# Mutating a minibinder against ribosomal protein uL1

The target is bacterial large ribosomal subunit protein uL1.

Target sequence: MKKSKRYRVLLEKIEKDKIYDIDEAIGLLKELHSVKFDETVELSGKLGIDVKKLQQPIRGSVVLPHGTGKKVKVLVFAQGENIEKAKKAGADYVGGQEYIDKIKNGWLDFDAVVSTPDMMRHVATLGKILGPRGLMPSPKTGTVTFEVEKVINELKKGRVDFKVDREGNIHLPVGKISFPAEKLKENIITAVNALLNAKPQGAKGTYIRSLYLSLTMSPSIPLNVNKVLQLAKGM

Starting binder sequence: EEGYVGGKDFKKFSDMVEYVKKEIKKGRVEEVFFFGDDDLPKLFKENKDFIDFLKKRKDKKEITLIFYNEKGKLLKMESFFN

Here is the predicted structure of the unmutated complex.
Amino acid sequence: MKKSKRYRVLLEKIEKDKIYDIDEAIGLLKELHSVKFDETVELSGKLGIDVKKLQQPIRGSVVLPHGTGKKVKVLVFAQGENIEKAKKAGADYVGGQEYIDKIKNGWLDFDAVVSTPDMMRHVATLGKILGPRGLMPSPKTGTVTFEVEKVINELKKGRVDFKVDREGNIHLPVGKISFPAEKLKENIITAVNALLNAKPQGAKGTYIRSLYLSLTMSPSIPLNVNKVLQLAKGM
Amino acid sequence: EEGYVGGKDFKKFSDMVEYVKKEIKKGRVEEVFFFGDDDLPKLFKENKDFIDFLKKRKDKKEITLIFYNEKGKLLKMESFFN
Repeated sequence: MKKSKRYRVLLEKIEKDKIYDIDEAIGLLKELHSVKFDETVELSGKLGIDVKKLQQPIRGSVVLPHGTGKKVKVLVFAQGENIEKAKKAGADYVGGQEYIDKIKNGWLDFDAVVSTPDMMRHVATLGKILGPRGLMPSPKTGTVTFEVEKVINELKKGRVDFKVDREGNIHLPVGKISFPAEKLKENIITAVNALLNAKPQGAKGTYIRSLYLSLTMSPSIPLNVNKVLQLAKGM
Repeated sequence: EEGYVGGKDFKKFSDMVEYVKKEIKKGRVEEVFFFGDDDLPKLFKENKDFIDFLKKRKDKKEITLIFYNEKGKLLKMESFFN
């Protein structure tokens, strides 16, 4: 990534060693926005617990109240009456073997995949293509289900999945810089609440050590974790 | 990159186990989908060589075994996090 004069100017707008309240941070992000496209606002964080010692990774999902601002193309693998259910729920592509063949030939013009369980025997052949891109449907994320209408609606409404990495880091989108500040704040608080609800039982110590906000092309802004946690717990 | 194992048919359980072990050793597997009879999860659980293989991996990745019967019913999902 190029460290241009633009980026260095942005760094000057962030006070060194200052921890920002969420309202201040959102306001500053809007000042940092200097590119021509509608940048994604990302929430990042670091947990204080040792995730390597856990029996399972920390993961979860959240439907952001105002969405992510990204249009999500949903491909659904289904048969029988589930085809029409998926179409009525707003799926962009619905089918079976014809989409499996297209994907094997390089077609990837979708952002999310849902499959009914009875289609998984066929969809599993796509694992080596869809897996590395994070597109493979799985019962772990609820994207293998007969409840296709529910999942399609969640994906269209701005469902965001998150998983804490082995180093204790988390990253997730919380909207676009064009969102009103109030909508970004509500999304951020909701995302932090979801992370709090994903805390493993018996975990001790400071669960969330640090939180940051950033744009696609901006430096990160450190947040006051305690104040953000107070807002998230008051939901 | 990271991938999933599925879509290959086997006549013998032992051949399936060896194929899965080989694919996991390549280091591109996070989830393995099995399709078969309702007792398939029990057969895998009773295979001590395979269970030891999963528990003694050095790659520090989560491997999830996901079992379906032929009708698409989820029989079992189990993760090995070493």

All structures here are computed models, and the binding outcomes are predictions from them, not measurements.

## Lys60 to Gly and Tyr68 to Phe

Problem: True or false: mutating binder Lys60 to Gly and Tyr68 to Phe would boost affinity.

Solution: True, predicted affinity rises, and this variant becomes the running best. Both positions lie in strand 4. Residue 60 only grazes target Arg166 either way, while Phe68 keeps target Pro117 and adds Met120. Dropping the hydroxyl may suit this nonpolar patch, though neither mutation is tested alone.

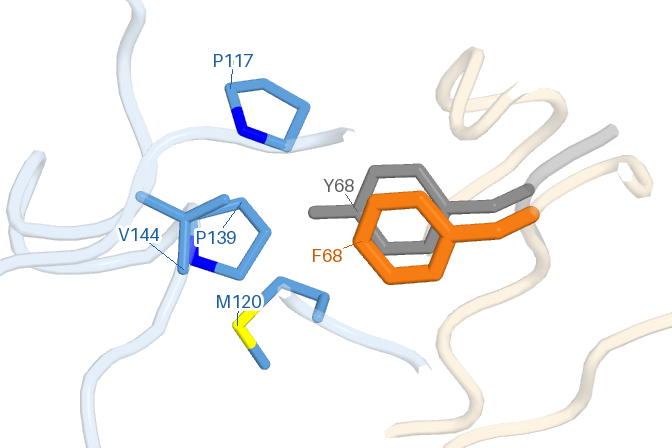
Tyr68 to Phe near target Pro117, Met120, Pro139 and Val144, with the old side chain gray, the new one orange and target residues blue. Only one of the repeated predictions is pictured each time, with dashes for its possible hydrogen bonds; only those that persist from model to model count as bonds in the text.

## Gly7 to Asp

Problem: How does mutating binder Gly7 to Asp change affinity?

Solution: It probably leaves it unchanged, so Gly7 stays. This loop residue goes from brushing target Thr125 to forming a salt bridge with Lys128, which may be too exposed to water to add much.

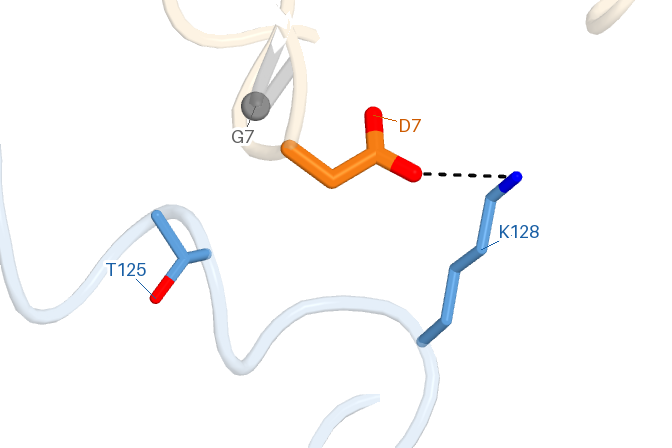
Gly7 to Asp with target Thr125 and Lys128.

## Met77 to Tyr and Ser79 to Glu

Problem: What verdict would you give binder Met77 to Tyr with Ser79 to Glu?

Solution: Neutral; predicted binding is flat, and neither is kept. In strand 5, Tyr77 rests on target Pro139 and Lys140 as methionine does. Glu79 pairs with target Arg59, where serine has no lasting contact, to no evident benefit.

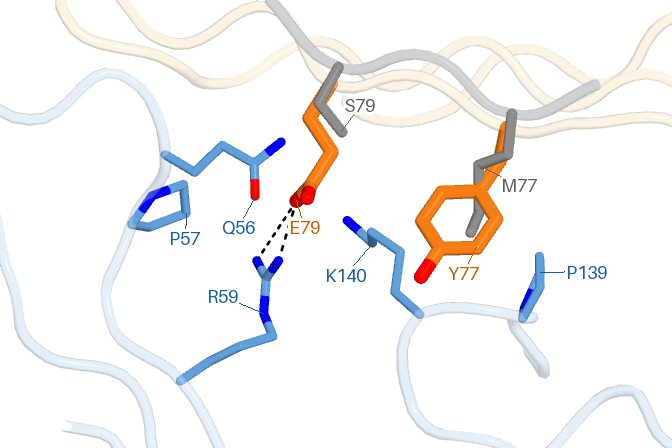
Met77 to Tyr and Ser79 to Glu near target Pro57, Arg59, Pro139 and Lys140.

## Met77 to Tyr

Problem: Good or bad for binding: binder Met77 to Tyr alone?

Solution: Neither, by prediction, so Met77 stays. Both side chains cover target Pro139 and Lys140, suggesting that a flexible chain and a ring serve about equally here.

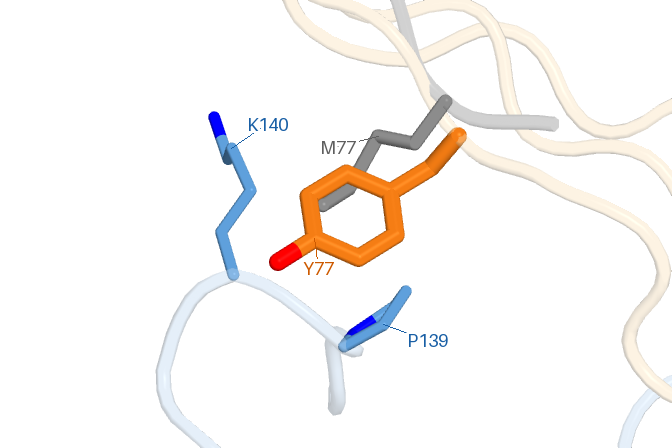
Met77 to Tyr with target Pro139 and Lys140.

## Glu62 to Gln and Ser79 to Glu

Problem: Is the variant with Glu62 to Gln and Ser79 to Glu a poorer binder than the running best?

Solution: Yes, it is predicted to be poorer and is dropped. In strand 4, Glu62 forms salt bridges with target Arg59 and Lys140. Gln62 retains the packing on Pro57 but offers only a hydrogen bond to Arg59. Glu79 bridges to that arginine, apparently without making up for the lost charge.

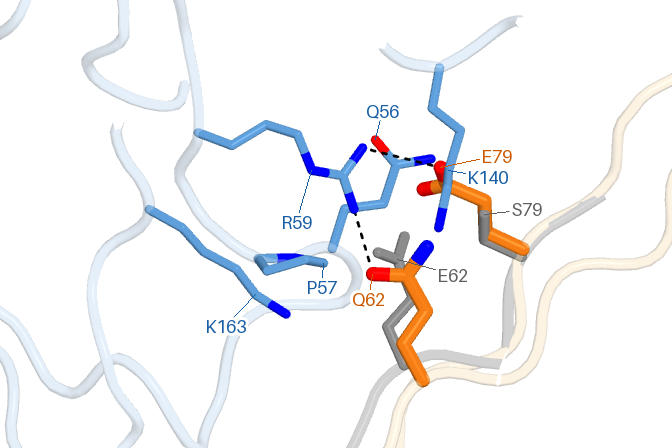
Glu62 to Gln and Ser79 to Glu near target Pro57, Arg59, Lys140 and Lys163.

## Glu2 to Thr and Met77 to Tyr

Problem: True or false: mutating binder Glu2 to Thr and Met77 to Tyr would boost affinity.

Solution: True, predicted affinity rises, and both enter the running best. Loop residue Glu2 skims target Gly131 and Pro132, whereas Thr2 settles against Gly131. Tyr77 keeps methionine's partners. Elsewhere, binder Phe68 reaches target Val144, and binder Gly72 makes a backbone hydrogen bond with target Asp118. Since Tyr77 alone is neutral, the gain may come from Thr2 or from the combination.

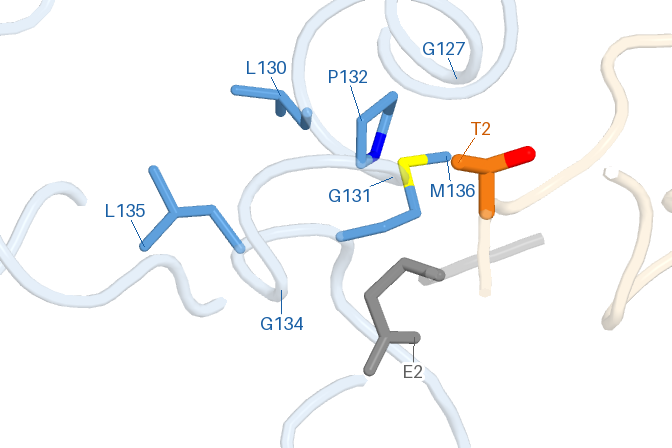
Glu2 to Thr near target Gly127, Gly131 and Pro132.

## Arg28 to Lys

Problem: How does mutating binder Arg28 to Lys change affinity?

Solution: It probably leaves it unchanged, so Arg28 stays. The swap preserves the charge at a loop position where neither residue engages the target consistently.

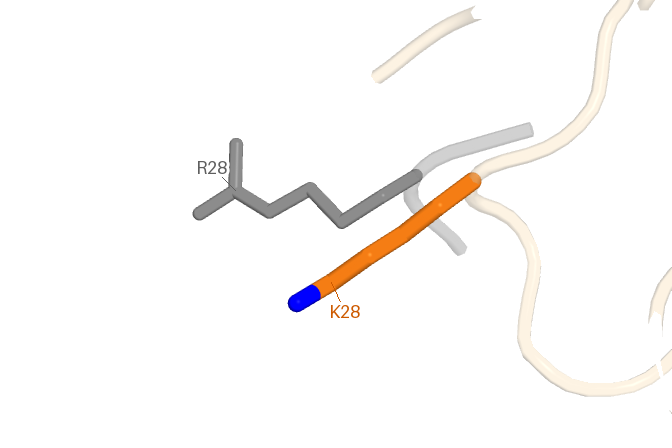
Arg28 to Lys, with no target residue near enough to draw.

## Glu62 to Gln

Problem: What verdict would you give binder Glu62 to Gln alone?

Solution: Unfavourable; predicted binding falls, and Glu62 stays. Salt bridges to target Arg59, Lys140 and Lys163 give way to hydrogen bonds with Arg59 and Lys140, while packing on Pro57 persists. Glutamine has nearly glutamate's shape, so this basic cluster appears to need the negative charge.

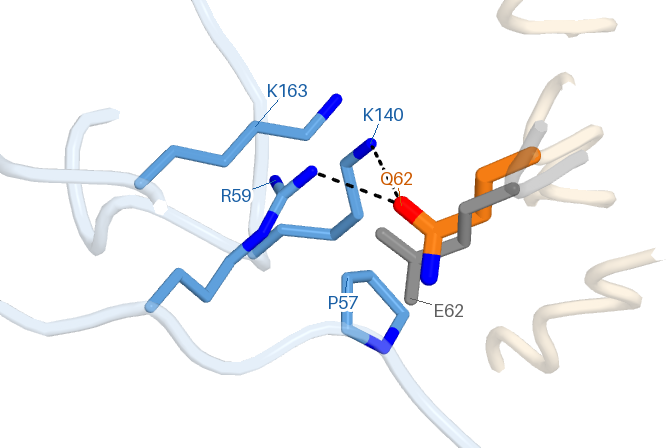
Glu62 to Gln with target Pro57, Arg59, Lys140 and Lys163.

## Gly7 to Asp, with Thr2 and Tyr77 present

Problem: Good or bad for binding: binder Gly7 to Asp in this background?

Solution: Neither, by prediction, and it is not kept. This time the loop position makes no persistent target contact as either glycine or aspartate.

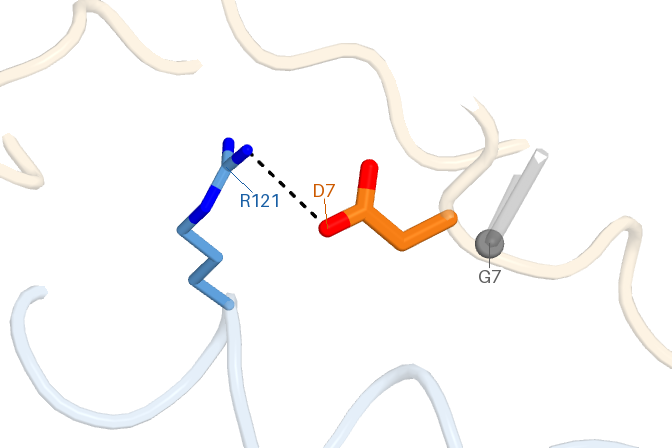
Gly7 to Asp with target Arg121.

## Gly7 to Asp and Glu62 to Gln

Problem: Is the variant with Gly7 to Asp and Glu62 to Gln a poorer binder than the running best?

Solution: Yes, it is modelled as poorer and is dropped. Asp7 merely brushes target Arg121 and Thr125, and Gln62 trades its salt bridges for a hydrogen bond to Lys140. Binder Glu1 gains a backbone bond to target Gly131, but binder Thr64 loses its packing on Lys140 and Gly72 its bond to Asp118. Gln62 is the likely cause, given its effect alone.

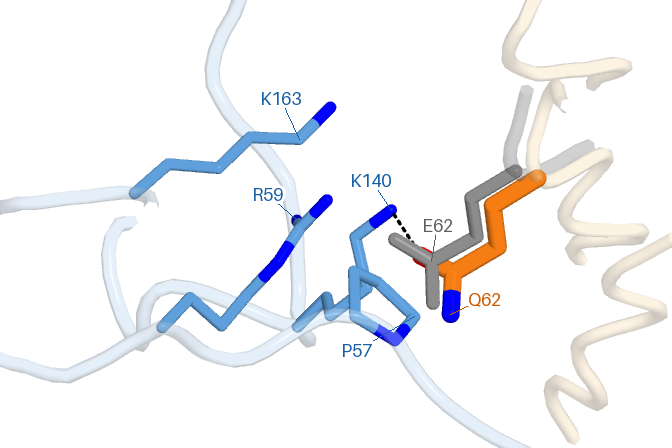
Glu62 to Gln beside target Pro57, Arg59, Lys140 and Lys163.

## Arg28 to Lys and Ser79 to Glu

Problem: True or false: mutating binder Arg28 to Lys and Ser79 to Glu would boost affinity.

Solution: False; predicted affinity stays level, and neither is kept. Residue 28 remains off the interface. Ser79 grazes target Lys140, whereas Glu79 lies against Pro57 and pairs with Arg59. Binder Glu62 already serves that arginine, so another acid may be redundant.

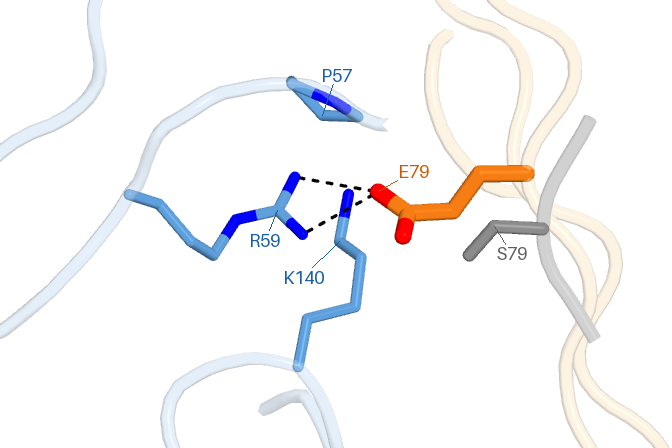
Ser79 to Glu with target Pro57, Arg59 and Lys140.

## Gly3 to Leu, Arg28 to Lys and Val32 to Tyr

Problem: How does combining binder Gly3 to Leu, Arg28 to Lys and Val32 to Tyr change affinity?

Solution: It probably raises it, and all three join the running best. Their own contacts do not explain why. In strand 1, Leu3 loses glycine's faint touch on target Gly127; Lys28 just reaches Pro132; and residue 32, in strand 3, stays out of contact.

Elsewhere, binder Glu23 and Val29 engage target Lys128, while binder Glu70 and Gly72 lose their links to target Arg121 and Asp118. The effect may be indirect, through a shift in how the binder sits.

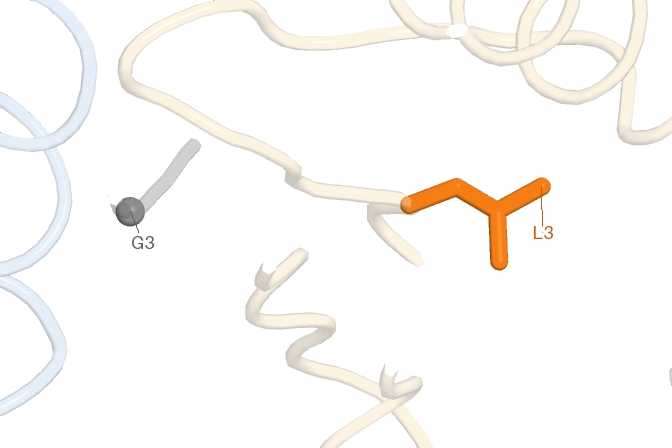
Gly3 to Leu, with the old binder laid onto the new pose and no target residue near enough to draw.

## Glu23 to Thr and Phe68 to Val

Problem: What verdict would you give binder Glu23 to Thr with Phe68 to Val?

Solution: Unfavourable; predicted binding falls sharply, and both are dropped. In helix 1, Thr23 loses the salt bridge to target Lys128. Val68 only skims target Pro117, where phenylalanine covers Pro117, Met120 and Val144. Binder Leu74 picks up Pro117, but binder Phe35 loses target Ala124. The missing charge, the missing ring or both could be responsible.

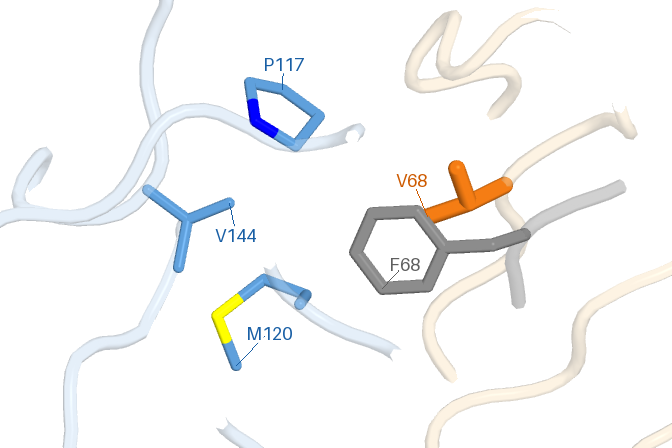
Phe68 to Val with target Pro117, Met120 and Val144.

## Phe33 to Ile and Gly72 to Ile

Problem: Good or bad for binding: binder Phe33 to Ile with Gly72 to Ile?

Solution: Bad, by a wide predicted margin, and neither is kept. The variant cannot be placed reliably on the target, so its contacts are unknown. Phe33, in strand 3, normally lies against target Met120, Ala124 and Met136, which isoleucine may cover poorly. Bulk at loop residue Gly72, close to target Pro117 and Asp118, could also clash or strain the backbone.

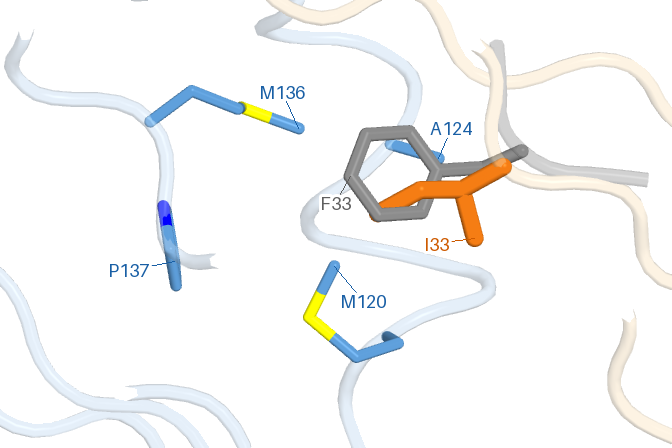
Phe33 to Ile, laid onto the earlier design's pose, with target Met120, Ala124, Met136 and Pro137.

## Glu62 to Tyr

Problem: Is the Glu62 to Tyr variant a poorer binder than the running best?

Solution: Yes, it is expected to be poorer, so Glu62 stays. Tyrosine leans on target Pro57 and Lys163 but forfeits the salt bridges to Arg59 and Lys140. Binder Glu30 pairs with Lys163, while binder Phe81 slips off target Gln56 and Pro57. As with glutamine, the lost charge probably matters.

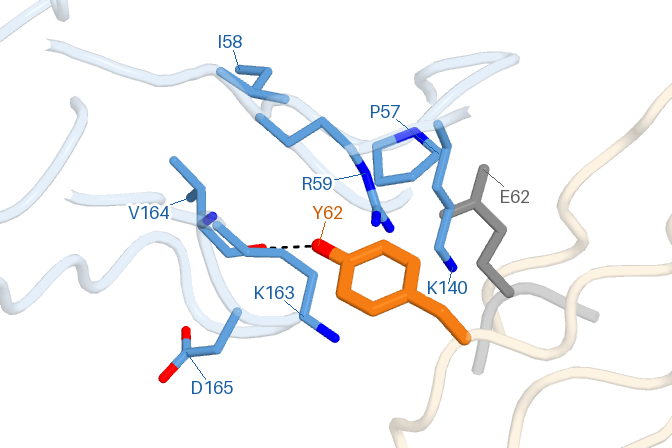
Glu62 to Tyr near target Pro57, Arg59, Lys140 and Lys163.

## Gly7 to Asp, with Leu3, Lys28 and Tyr32 present

Problem: True or false: mutating binder Gly7 to Asp would now boost affinity.

Solution: True, predicted affinity rises, and Asp7 enters the running best. It sits against target Thr125, which glycine only grazes. Since the mutation is neutral in earlier backgrounds, its benefit seems to depend on the intervening changes.

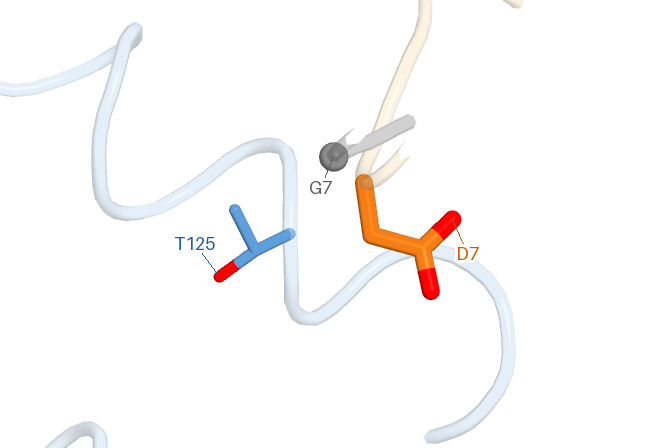
Gly7 to Asp with target Thr125.

## Phe68 to Tyr and Phe81 to Arg

Problem: How does mutating binder Phe68 to Tyr and Phe81 to Arg change affinity?

Solution: It probably lowers it greatly, and both are dropped. Tyr68 keeps target Met120 but loses Pro117. In strand 5, Arg81 retains target Gln56 and Pro57, loses Gln55, and hydrogen-bonds to the backbone of Val51 and Leu54. Both mutations make nonpolar side chains more polar, a plausible cost that cannot be divided between them.

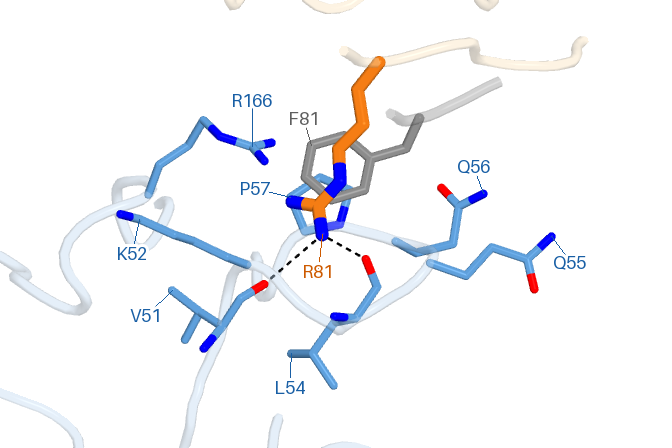
Phe81 to Arg near target Val51, Leu54, Gln55, Gln56 and Pro57.

## What uL1 wants from a binder

The best design carries Thr2, Leu3, Asp7, Lys28, Tyr32, Gly60, Phe68 and Tyr77. It is predicted to bind far better than the start, with a confidently modelled interface.

Final binder sequence: ETLYVGDKDFKKFSDMVEYVKKEIKKGKVEEYFFFGDDDLPKLFKENKDFIDFLKKRKDGKEITLIFFNEKGKLLKYESFFN

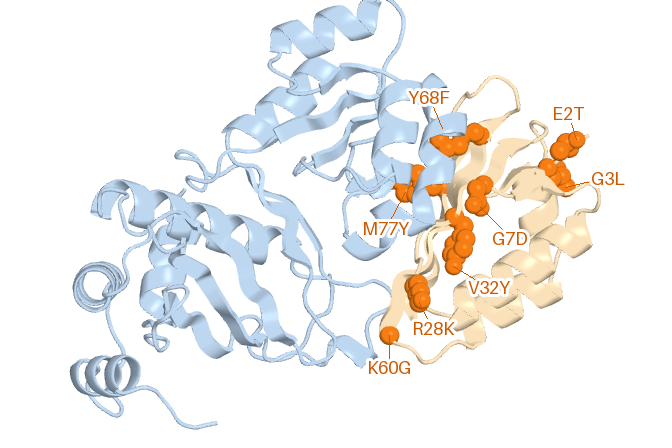
The final complex, with the target pale blue, the binder pale orange and side chains that differ from the start as orange spheres.

The predictions favor a sheet that presents nonpolar side chains. Binder Phe33, Phe35 and Phe68 cover the target patch of Pro117, Met120, Ala124 and Met136. Binder Ile66, Leu74 and Tyr77 meet target Pro139, with methionine comparable at 77, and binder Phe81 rests on target Gln55 to Pro57.

They also favor acids facing the target's basic residues. The firmest case is binder Glu62, against target Arg59 and Lys140. Binder Glu31 also pairs with Lys140, and Glu23 with Lys128. An added acid at binder position 79 shows no benefit, and Asp7 helps only in the last background.

The predictions argue against neutralizing binder Glu62. They also caution against shrinking Phe33 or Phe68, making Phe68 or Phe81 more polar, replacing Glu23 or enlarging Gly72, although those mutations are tested only in pairs.